Scientist: The target is a DUF2521 family protein from Sporolactobacillus, possibly just one domain of it: MGIVMDFQERQRHKQLDFERRALQDLSFEKIEKAIHRSFDLFIPAIPSGGGIALEMCAEYALEAFLLGSSMSRFGFYGENRETAYERCEASFARLLDDFCDFWQFWMPEDTRLSDLRQSCERYLREWWTDGFETSLKRWKLKLR

The starting binder is a nanobody, numbered sequentially along its chain: EVQLVESGGGLVQAGGSLRLSCVASGITLRNGYNAWYRQPPGNERDWVATIGRRRSFYADSVKGRFTVSRDNAKNTLYLQMNSLEPEDTATYYCWDKDARIWGQGTLVTVSS

Folding the sequences together gives this model.
Amino acid sequence: MGIVMDFQERQRHKQLDFERRALQDLSFEKIEKAIHRSFDLFIPAIPSGGGIALEMCAEYALEAFLLGSSMSRFGFYGENRETAYERCEASFARLLDDFCDFWQFWMPEDTRLSDLRQSCERYLREWWTDGFETSLKRWKLKLR
Amino acid sequence: EVQLVESGGGLVQAGGSLRLSCVASGITLRNGYNAWYRQPPGNERDWVATIGRRRSFYADSVKGRFTVSRDNAKNTLYLQMNSLEPEDTATYYCWDKDARIWGQGTLVTVSS
Repeated sequence: MGIVMDFQERQRHKQLDFERRALQDLSFEKIEKAIHRSFDLFIPAIPSGGGIALEMCAEYALEAFLLGSSMSRFGFYGENRETAYERCEASFARLLDDFCDFWQFWMPEDTRLSDLRQSCERYLREWWTDGFETSLKRWKLKLR
Repeated sequence: EVQLVESGGGLVQAGGSLRLSCVASGITLRNGYNAWYRQPPGNERDWVATIGRRRSFYADSVKGRFTVSRDNAKNTLYLQMNSLEPEDTATYYCWDKDARIWGQGTLVTVSS
């Protein structure tokens, strides 16, 4: 049990690392568009230099994408997307809390944090959905 | 009186290490947003690192070399700086977001 689980866990971790780099390298235009869709009211508070917002948003996009991808097997076995989402709701909430912490540092004191949280949630949910649907297509193609 | 006091700066050779401290009085750092900034000679103040409620964030130029931390018992913010480079030469300031205050700064000089 332990050695087999450890090997499978290490292989999964390596695959996720490759996927993180590939998404980051190939999808920056898509991520920039998503940033503007969700954070246009908040972007002026972030310094224009340094690229920290793009880098962190890309990391969280990948994490949300991978979380959605991990739920795709339930979609393959017949669950709709919302039911599958409910299975990882706690994990998604933790990711959302972490992402909100990043944005809060830059925000003025009078920022409505509920609006910020909604923008963070919309952004992460888009990537979750993309990961779920992309991986579901892969499941379906694999079995034909 | 609310105050942040930095210390631990000095002269160090490239490749060396320093640990900066920032002692807070009149406020509690626990669970707040605290940051380190630096001002290189003749330049604007640049963000270095932030410690928030759950995670720390770093500027690209210092990732993997610098670590921000907080000791709640001592009400102190730290910046561990490793593998220092001449480009790290600056006056380093700590900052508390909730109180909107800066420390007086501590000078770090990294020689070639």

Colleague: All the structures and effects on binding we discuss are computed predictions, not measurements.

Scientist: In the first trial, how does p.Arg53Lys in the binder's CDR2 change affinity for the target?

Colleague: It is predicted to raise it greatly, and this becomes the running best. Arg53 forms a salt bridge with the target's Asp101 and a hydrogen bond to its Gln104. Lys53 keeps the positive charge but only hydrogen-bonds to Asp101 through its own backbone, which doesn't explain the gain. The smaller side chain may let the loop settle differently, since the neighbouring binder Arg54 now pairs with the target's Asp97 and Asp98.

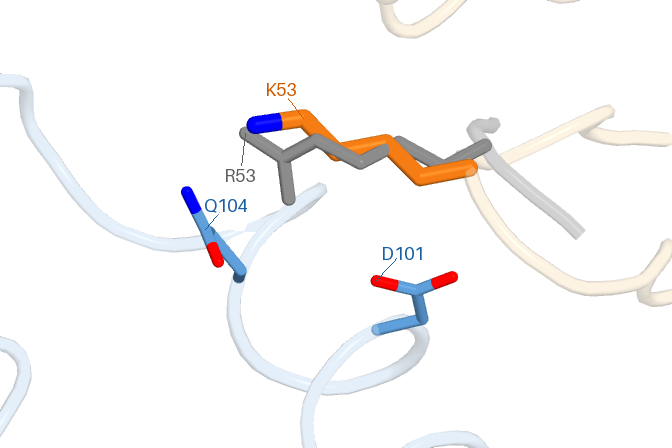
The site of p.Arg53Lys with target Asp101 and Gln104, showing the old side chain in gray, the new one in orange and target residues in blue. Dashes in these pictures mark polar contacts in a single prediction; only those that persist from model to model count as bonds in the text.

Scientist: Does p.Tyr33Arg, in CDR1, make the binder less effective?

Colleague: Yes, far less effective in the prediction, so we keep Tyr33. The tyrosine hydrogen-bonds to the target's Asp101 and Gln104 and lies against both of them and Phe105. Arginine retains only the Phe105 contact. The binder's Arg54 and Phe57 also lose contacts with Asp101, although its Arg55 gains a salt bridge to target Glu63. I infer that a long, charged side chain fits this spot poorly, even with an aspartate nearby.

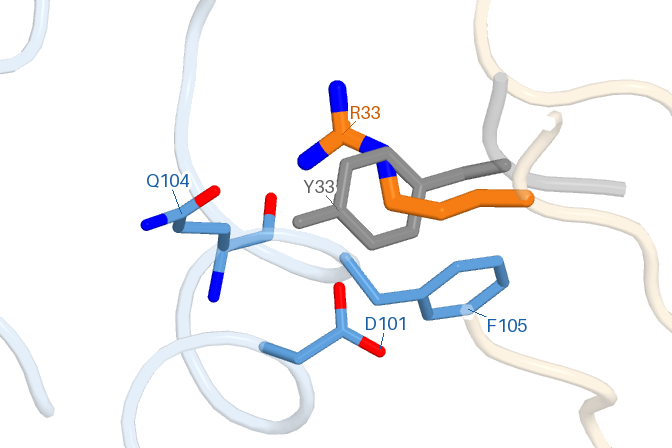
The site of p.Tyr33Arg with target Asp101, Gln104 and Phe105.

Scientist: What verdict would you give p.Gly52Phe, p.Arg54Lys and p.Phe57Glu together, all in CDR2?

Colleague: Very unfavourable for predicted binding, and none is kept. No reliable complex emerges, so I can only reason from the old contacts. Binder Gly52 just grazes target Asp101 and may leave little room for a ring. Arg54 bridges to the target's Asp97 and Asp98, while Phe57 rests against its Met56, Tyr60, Asp101 and Phe102. Glutamate there would bring negative charge to a largely hydrophobic patch beside an aspartate. That is a plausible cause, but the mutations can't be separated.

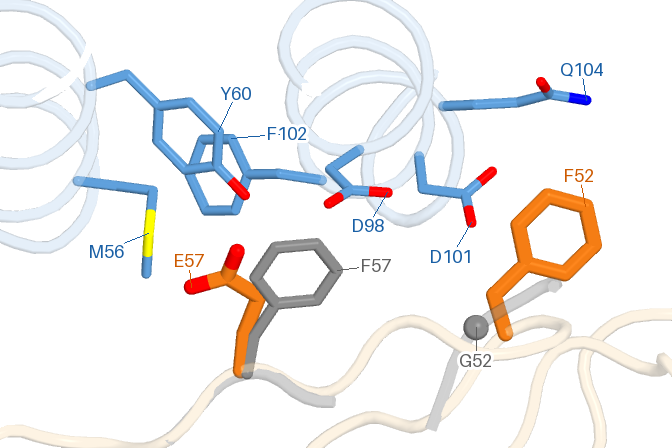
The sites of p.Phe57Glu and p.Gly52Phe, laid onto the earlier pose, with target Met56, Tyr60, Asp98, Asp101, Phe102 and Gln104.

Scientist: What happens to affinity when p.Arg100Gly is introduced into CDR3?

Colleague: Predicted affinity holds about steady, and the running best keeps its arginine. In this design Arg100 only brushes Glu109, in a target loop. Glycine makes no consistent contact, and the binder's Asp98 ends up near that glutamate, a pairing of like charges. The arginine appears to contribute little here.

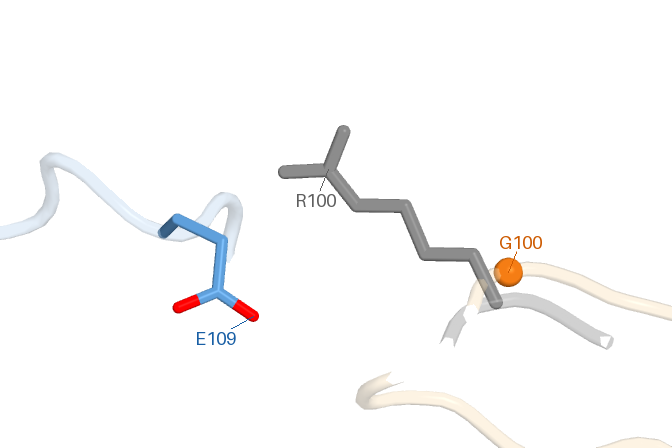
The site of p.Arg100Gly with target Glu109.

Scientist: With p.Lys53Asn, p.Arg54Glu and p.Arg55Gly in CDR2, is binding tightened or loosened?

Colleague: Greatly loosened, by the look of the prediction, so they are dropped. Binder Lys53 hydrogen-bonds to target Asp101, Arg54 pairs with Asp97 and Asp98, and Arg55 contacts Tyr60 and Asp98. The variant has no dependable placement on the target. It swaps a run of positive residues for a net negative charge opposite an acidic helix, so repulsion is a reasonable inference, though no single mutation can be blamed.

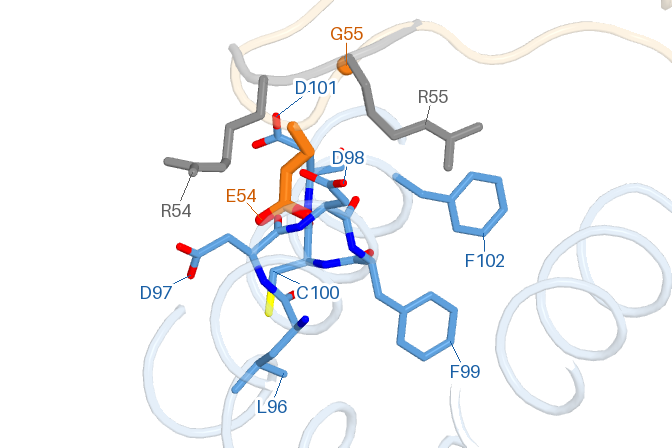
The sites of p.Arg54Glu and p.Arg55Gly, laid onto the earlier pose, with the target stretch from Leu96 to Phe102.

Scientist: How does p.Tyr33His, in CDR1, change affinity?

Colleague: It probably raises it, a clear predicted gain that makes this the running best. Like tyrosine, histidine sits against the target's Asp101, Gln104 and Phe105. It gives up the hydrogen bond to Gln104 but bonds to both the side chain and backbone of Asp101. Binder Lys53 gains a salt bridge to target Asp97, although Arg54 loses some contacts and approaches the target's positive Arg94. The more compact ring may simply fit better against the helix.

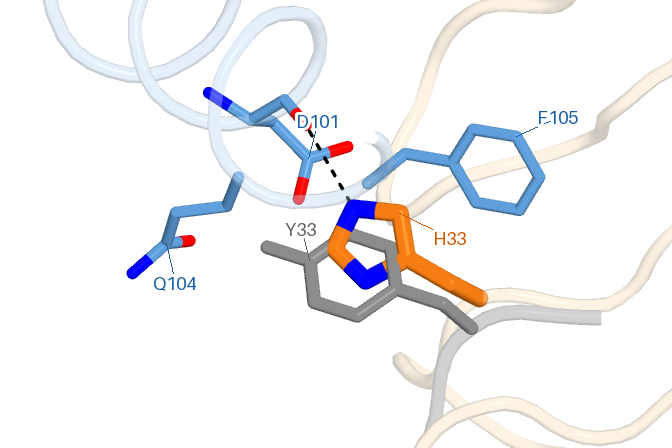
The site of p.Tyr33His with target Asp101, Gln104 and Phe105.

Scientist: Do p.Asn31Gly and p.His33Leu in CDR1, with p.Arg100Lys in CDR3, make the binder less effective?

Colleague: Yes, the prediction is much worse, and the histidine design stays. Binder position 31 has no lasting target contact either way, and Lys100 preserves the salt bridge that Arg100 now makes with target Glu109. Leu33 lacks histidine's hydrogen bonds and touches the target's Asp101, Phe102 and Phe105. The binder shifts, with Lys53 losing its links to target Asp97 and Asp101, while Arg54 and Arg55 pair with Glu63 and Glu59. That displacement may be the cost, but this trial can't say which mutation drives it.

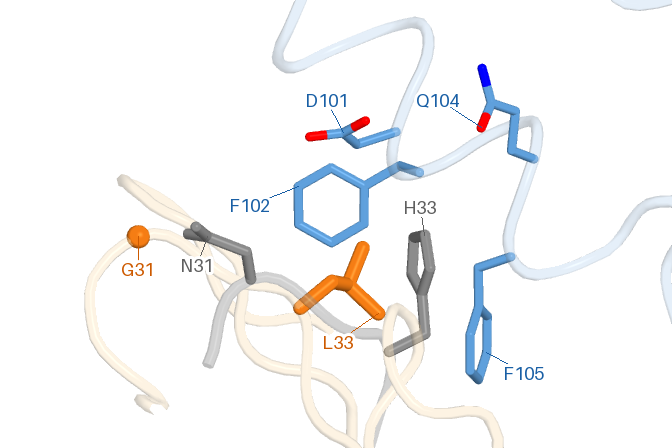
The sites of p.His33Leu and p.Asn31Gly with target Asp101, Phe102, Gln104 and Phe105.

Scientist: What is your verdict on p.Thr28Ser and p.His33Leu in CDR1, with p.Asp98Ala in CDR3?

Colleague: Favourable; predicted binding clearly goes up, and all three enter the running best. Binder positions 28 and 98 make no consistent target contact before or after. Leu33 now occupies histidine's place against the target's Asp101, Gln104 and Phe105, without the hydrogen bonds. Binder Lys53 adds a salt bridge to Asp101, and Arg54 is no longer close to target Arg94.

Leucine's hydrophobic bulk may suit Phe105, and losing an aspartate may help against an acidic surface, but neither effect is isolated. Since the previous trial also contains Leu33, its outcome evidently depends on the accompanying mutations.

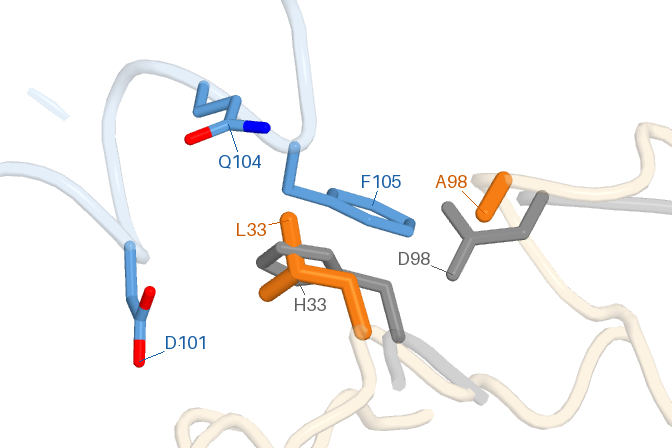
The sites of p.His33Leu and p.Asp98Ala with target Asp101, Gln104 and Phe105.

Scientist: What happens to affinity with p.Ala35Ser in CDR1, p.Tyr58Met in CDR2 and p.Arg100Phe in CDR3?

Colleague: Predicted affinity falls sharply, and we carry none forward. Binder Ala35 lies against target Phe105, Tyr58 skims Ile52, and Arg100 pairs with Glu109. The variant yields no trustworthy complex. Serine would put a polar group beside the Phe105 ring, and phenylalanine can't form a salt bridge. The earlier tolerance of glycine at position 100 suggests that losing the charge isn't the whole story, but the cause remains open.

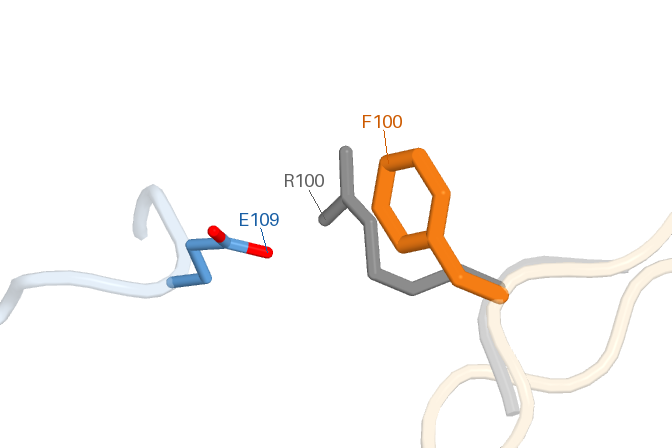
The site of p.Arg100Phe, laid onto the earlier pose, with target Glu109.

Scientist: With p.Arg55Lys alone, in CDR2, is binding tightened or loosened?

Colleague: Loosened a great deal, the modelling suggests, so Arg55 stays. It rests against target Tyr60 and forms salt bridges with Glu63 and Asp98, which lie on different helical stretches. Lysine pairs with Glu59 and Glu63 instead, touching Tyr60 and Phe102, and the binder slides. Its Leu33 leaves target Gln104, and its Lys53 loses contacts with Asp97 and Asp101. Arginine's longer reach and broad guanidinium group may hold the alignment in a way that charge alone cannot.

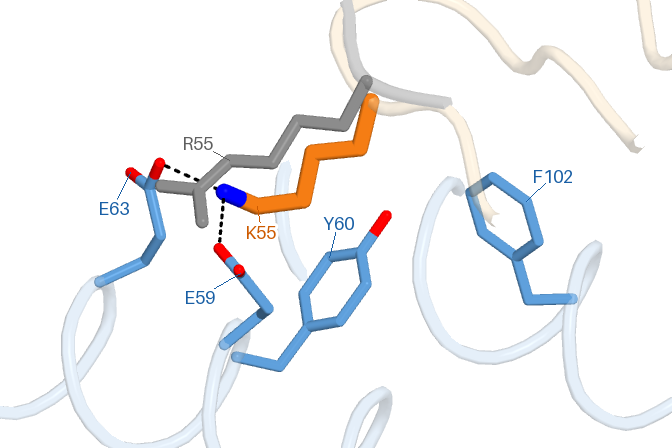
The site of p.Arg55Lys, with the old binder laid onto the new pose, beside target Glu59, Tyr60, Glu63 and Phe102.

Scientist: How do p.Lys53Gly, p.Phe57Ile and p.Tyr58Asn, all in CDR2, change affinity?

Colleague: They are predicted to lower it greatly, leaving the running best unchanged. Binder Lys53 bridges to the target's Asp97 and Asp101, Phe57 nestles among Met56, Phe102, Phe105 and Trp106, and Tyr58 has only a glancing contact with Ile52. No convincing arrangement is found for the variant. Glycine removes the charge and isoleucine can't reproduce a flat aromatic face, so either could matter, but their shares are unknown.

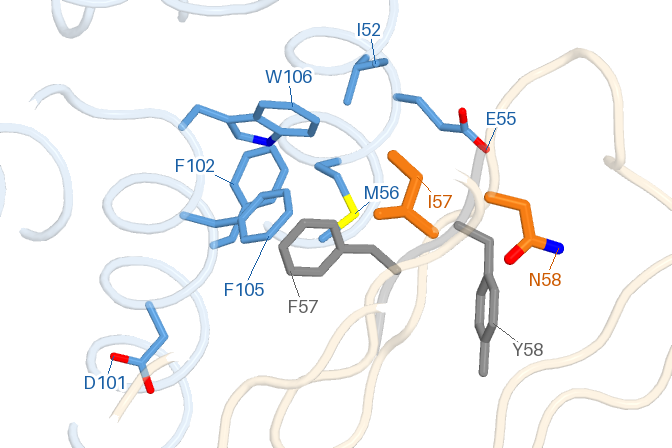
The sites of p.Phe57Ile and p.Tyr58Asn with target Ile52, Glu55, Met56, Asp101, Phe102, Phe105 and Trp106.

Scientist: Does p.Leu33Thr, in CDR1, make the binder less effective?

Colleague: Yes, much less effective as modelled, and leucine is retained. Leu33 covers the target's Asp101, Gln104 and Phe105, whereas the threonine variant can't be placed with any certainty. Threonine is shorter and branches next to the backbone, so it may leave a gap. Taking tyrosine, histidine, leucine and arginine into account too, this position seems to need enough bulk, in the right shape, to cover that whole patch.

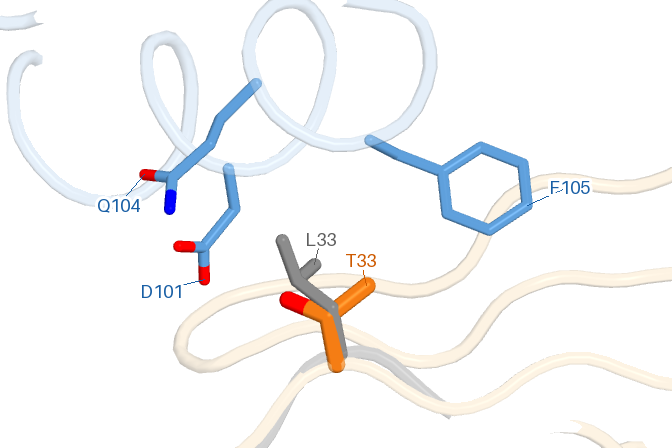
The site of p.Leu33Thr, laid onto the earlier pose, with target Asp101, Gln104 and Phe105.

Scientist: What verdict would you give p.Trp95Val, in CDR3?

Colleague: Strongly unfavourable for predicted binding, so the tryptophan stays. Trp95 makes only slight contact with target Phe105 in the running best, yet valine leaves no credible complex. That contact hardly explains so large a loss. The big ring may support the binder's own surface around Phe105 or shape CDR3, though that is an inference.

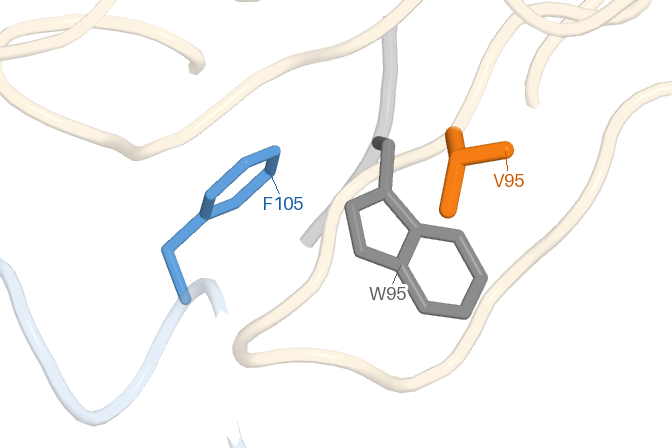
The site of p.Trp95Val with target Phe105.

Scientist: What happens to affinity with p.Arg55Ser in CDR2, plus p.Lys97Tyr and p.Arg100His in CDR3?

Colleague: Computed affinity drops steeply, and these are set aside. Before, binder Arg55 pairs with target Glu63 and Asp98, Lys97 hydrogen-bonds to the backbone of Phe105 and Met107, and Arg100 pairs with Glu109. Afterwards the binder docks differently. Ser55 makes a backbone hydrogen bond to target Glu59, and His100 has no stable partner. Tyr97 lies against the target's Leu23, Leu26, Phe28, Glu55 and Ala58. Those new contacts apparently can't make up for losing the positive side chains together.

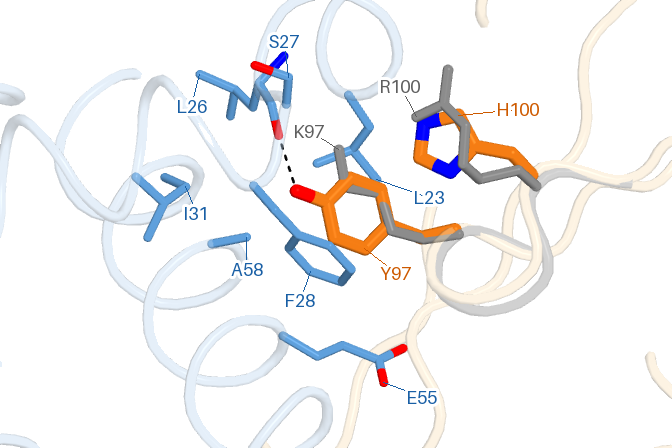
The sites of p.Lys97Tyr and p.Arg100His, with the old binder laid onto the new pose, beside target Leu23, Leu26, Ser27, Phe28, Ile31, Glu55 and Ala58.

Scientist: With p.Tyr58Phe, in CDR2, is binding tightened or loosened?

Colleague: Seemingly neither; the prediction is about the same, and Tyr58 stays. Both rings only graze target Ile52, so the hydroxyl appears to add little at this edge of the interface.

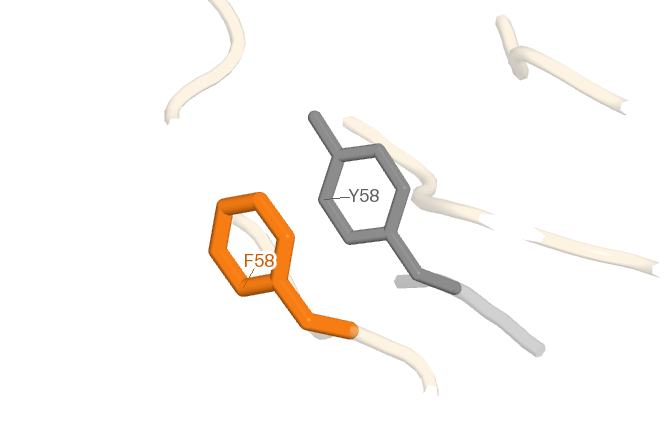
The site of p.Tyr58Phe, with no target residue close enough to be drawn.

Scientist: Which design comes out best overall?

Colleague: The one carrying p.Thr28Ser, p.Tyr33Leu, p.Arg53Lys and p.Asp98Ala. It is predicted to bind far better than the starting nanobody, with a confidently modelled interface.

Its sequence is: EVQLVESGGGLVQAGGSLRLSCVASGISLRNGLNAWYRQPPGNERDWVATIGKRRSFYADSVKGRFTVSRDNAKNTLYLQMNSLEPEDTATYYCWDKAARIWGQGTLVTVSS

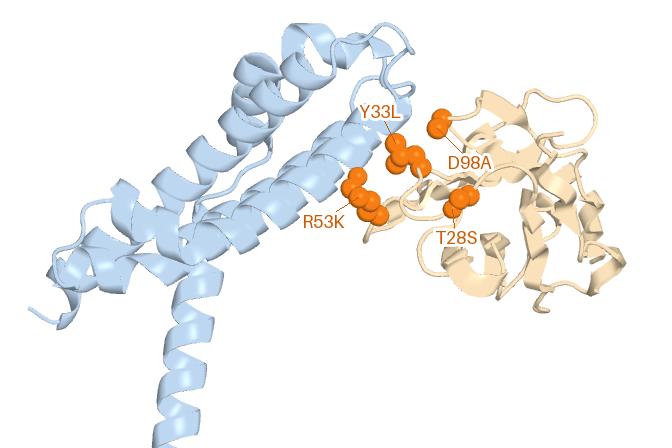
The whole final complex, with the target in pale blue, the binder in pale orange and side chains that differ from the start as orange spheres.

Scientist: So what does this target want from a binder?

Colleague: The predictions favour a hydrophobic cradle for target Phe105, with positive charges alongside. The binder's Leu33, Ala35, Tyr37, Trp47, Thr50 and Phe57 surround that ring, and aromatic Trp47 and Phe57 extend to the target's Ile52, Met56, Phe102 and Trp106. Binder position 33 does well with histidine or, in the right company, leucine, and position 95 favours tryptophan over valine.

The target's acidic Glu63, Asp97, Asp98 and Asp101 are met by the binder's Lys53, Arg54 and Arg55. The exact side chain matters, with lysine preferred at 53 and arginine at 55. Binder Lys97 holds the target backbone at Phe105 and Met107, and Lys63 pairs with Glu55, though neither is tested alone. Binder positions 58 and 100 look more forgiving, accepting phenylalanine and glycine respectively.

The predictions argue against arginine or threonine at binder position 33, and against combinations that strip positive charge from CDR2 or replace the ring at 57. New contacts that come with a displaced binder consistently go with weaker predicted binding.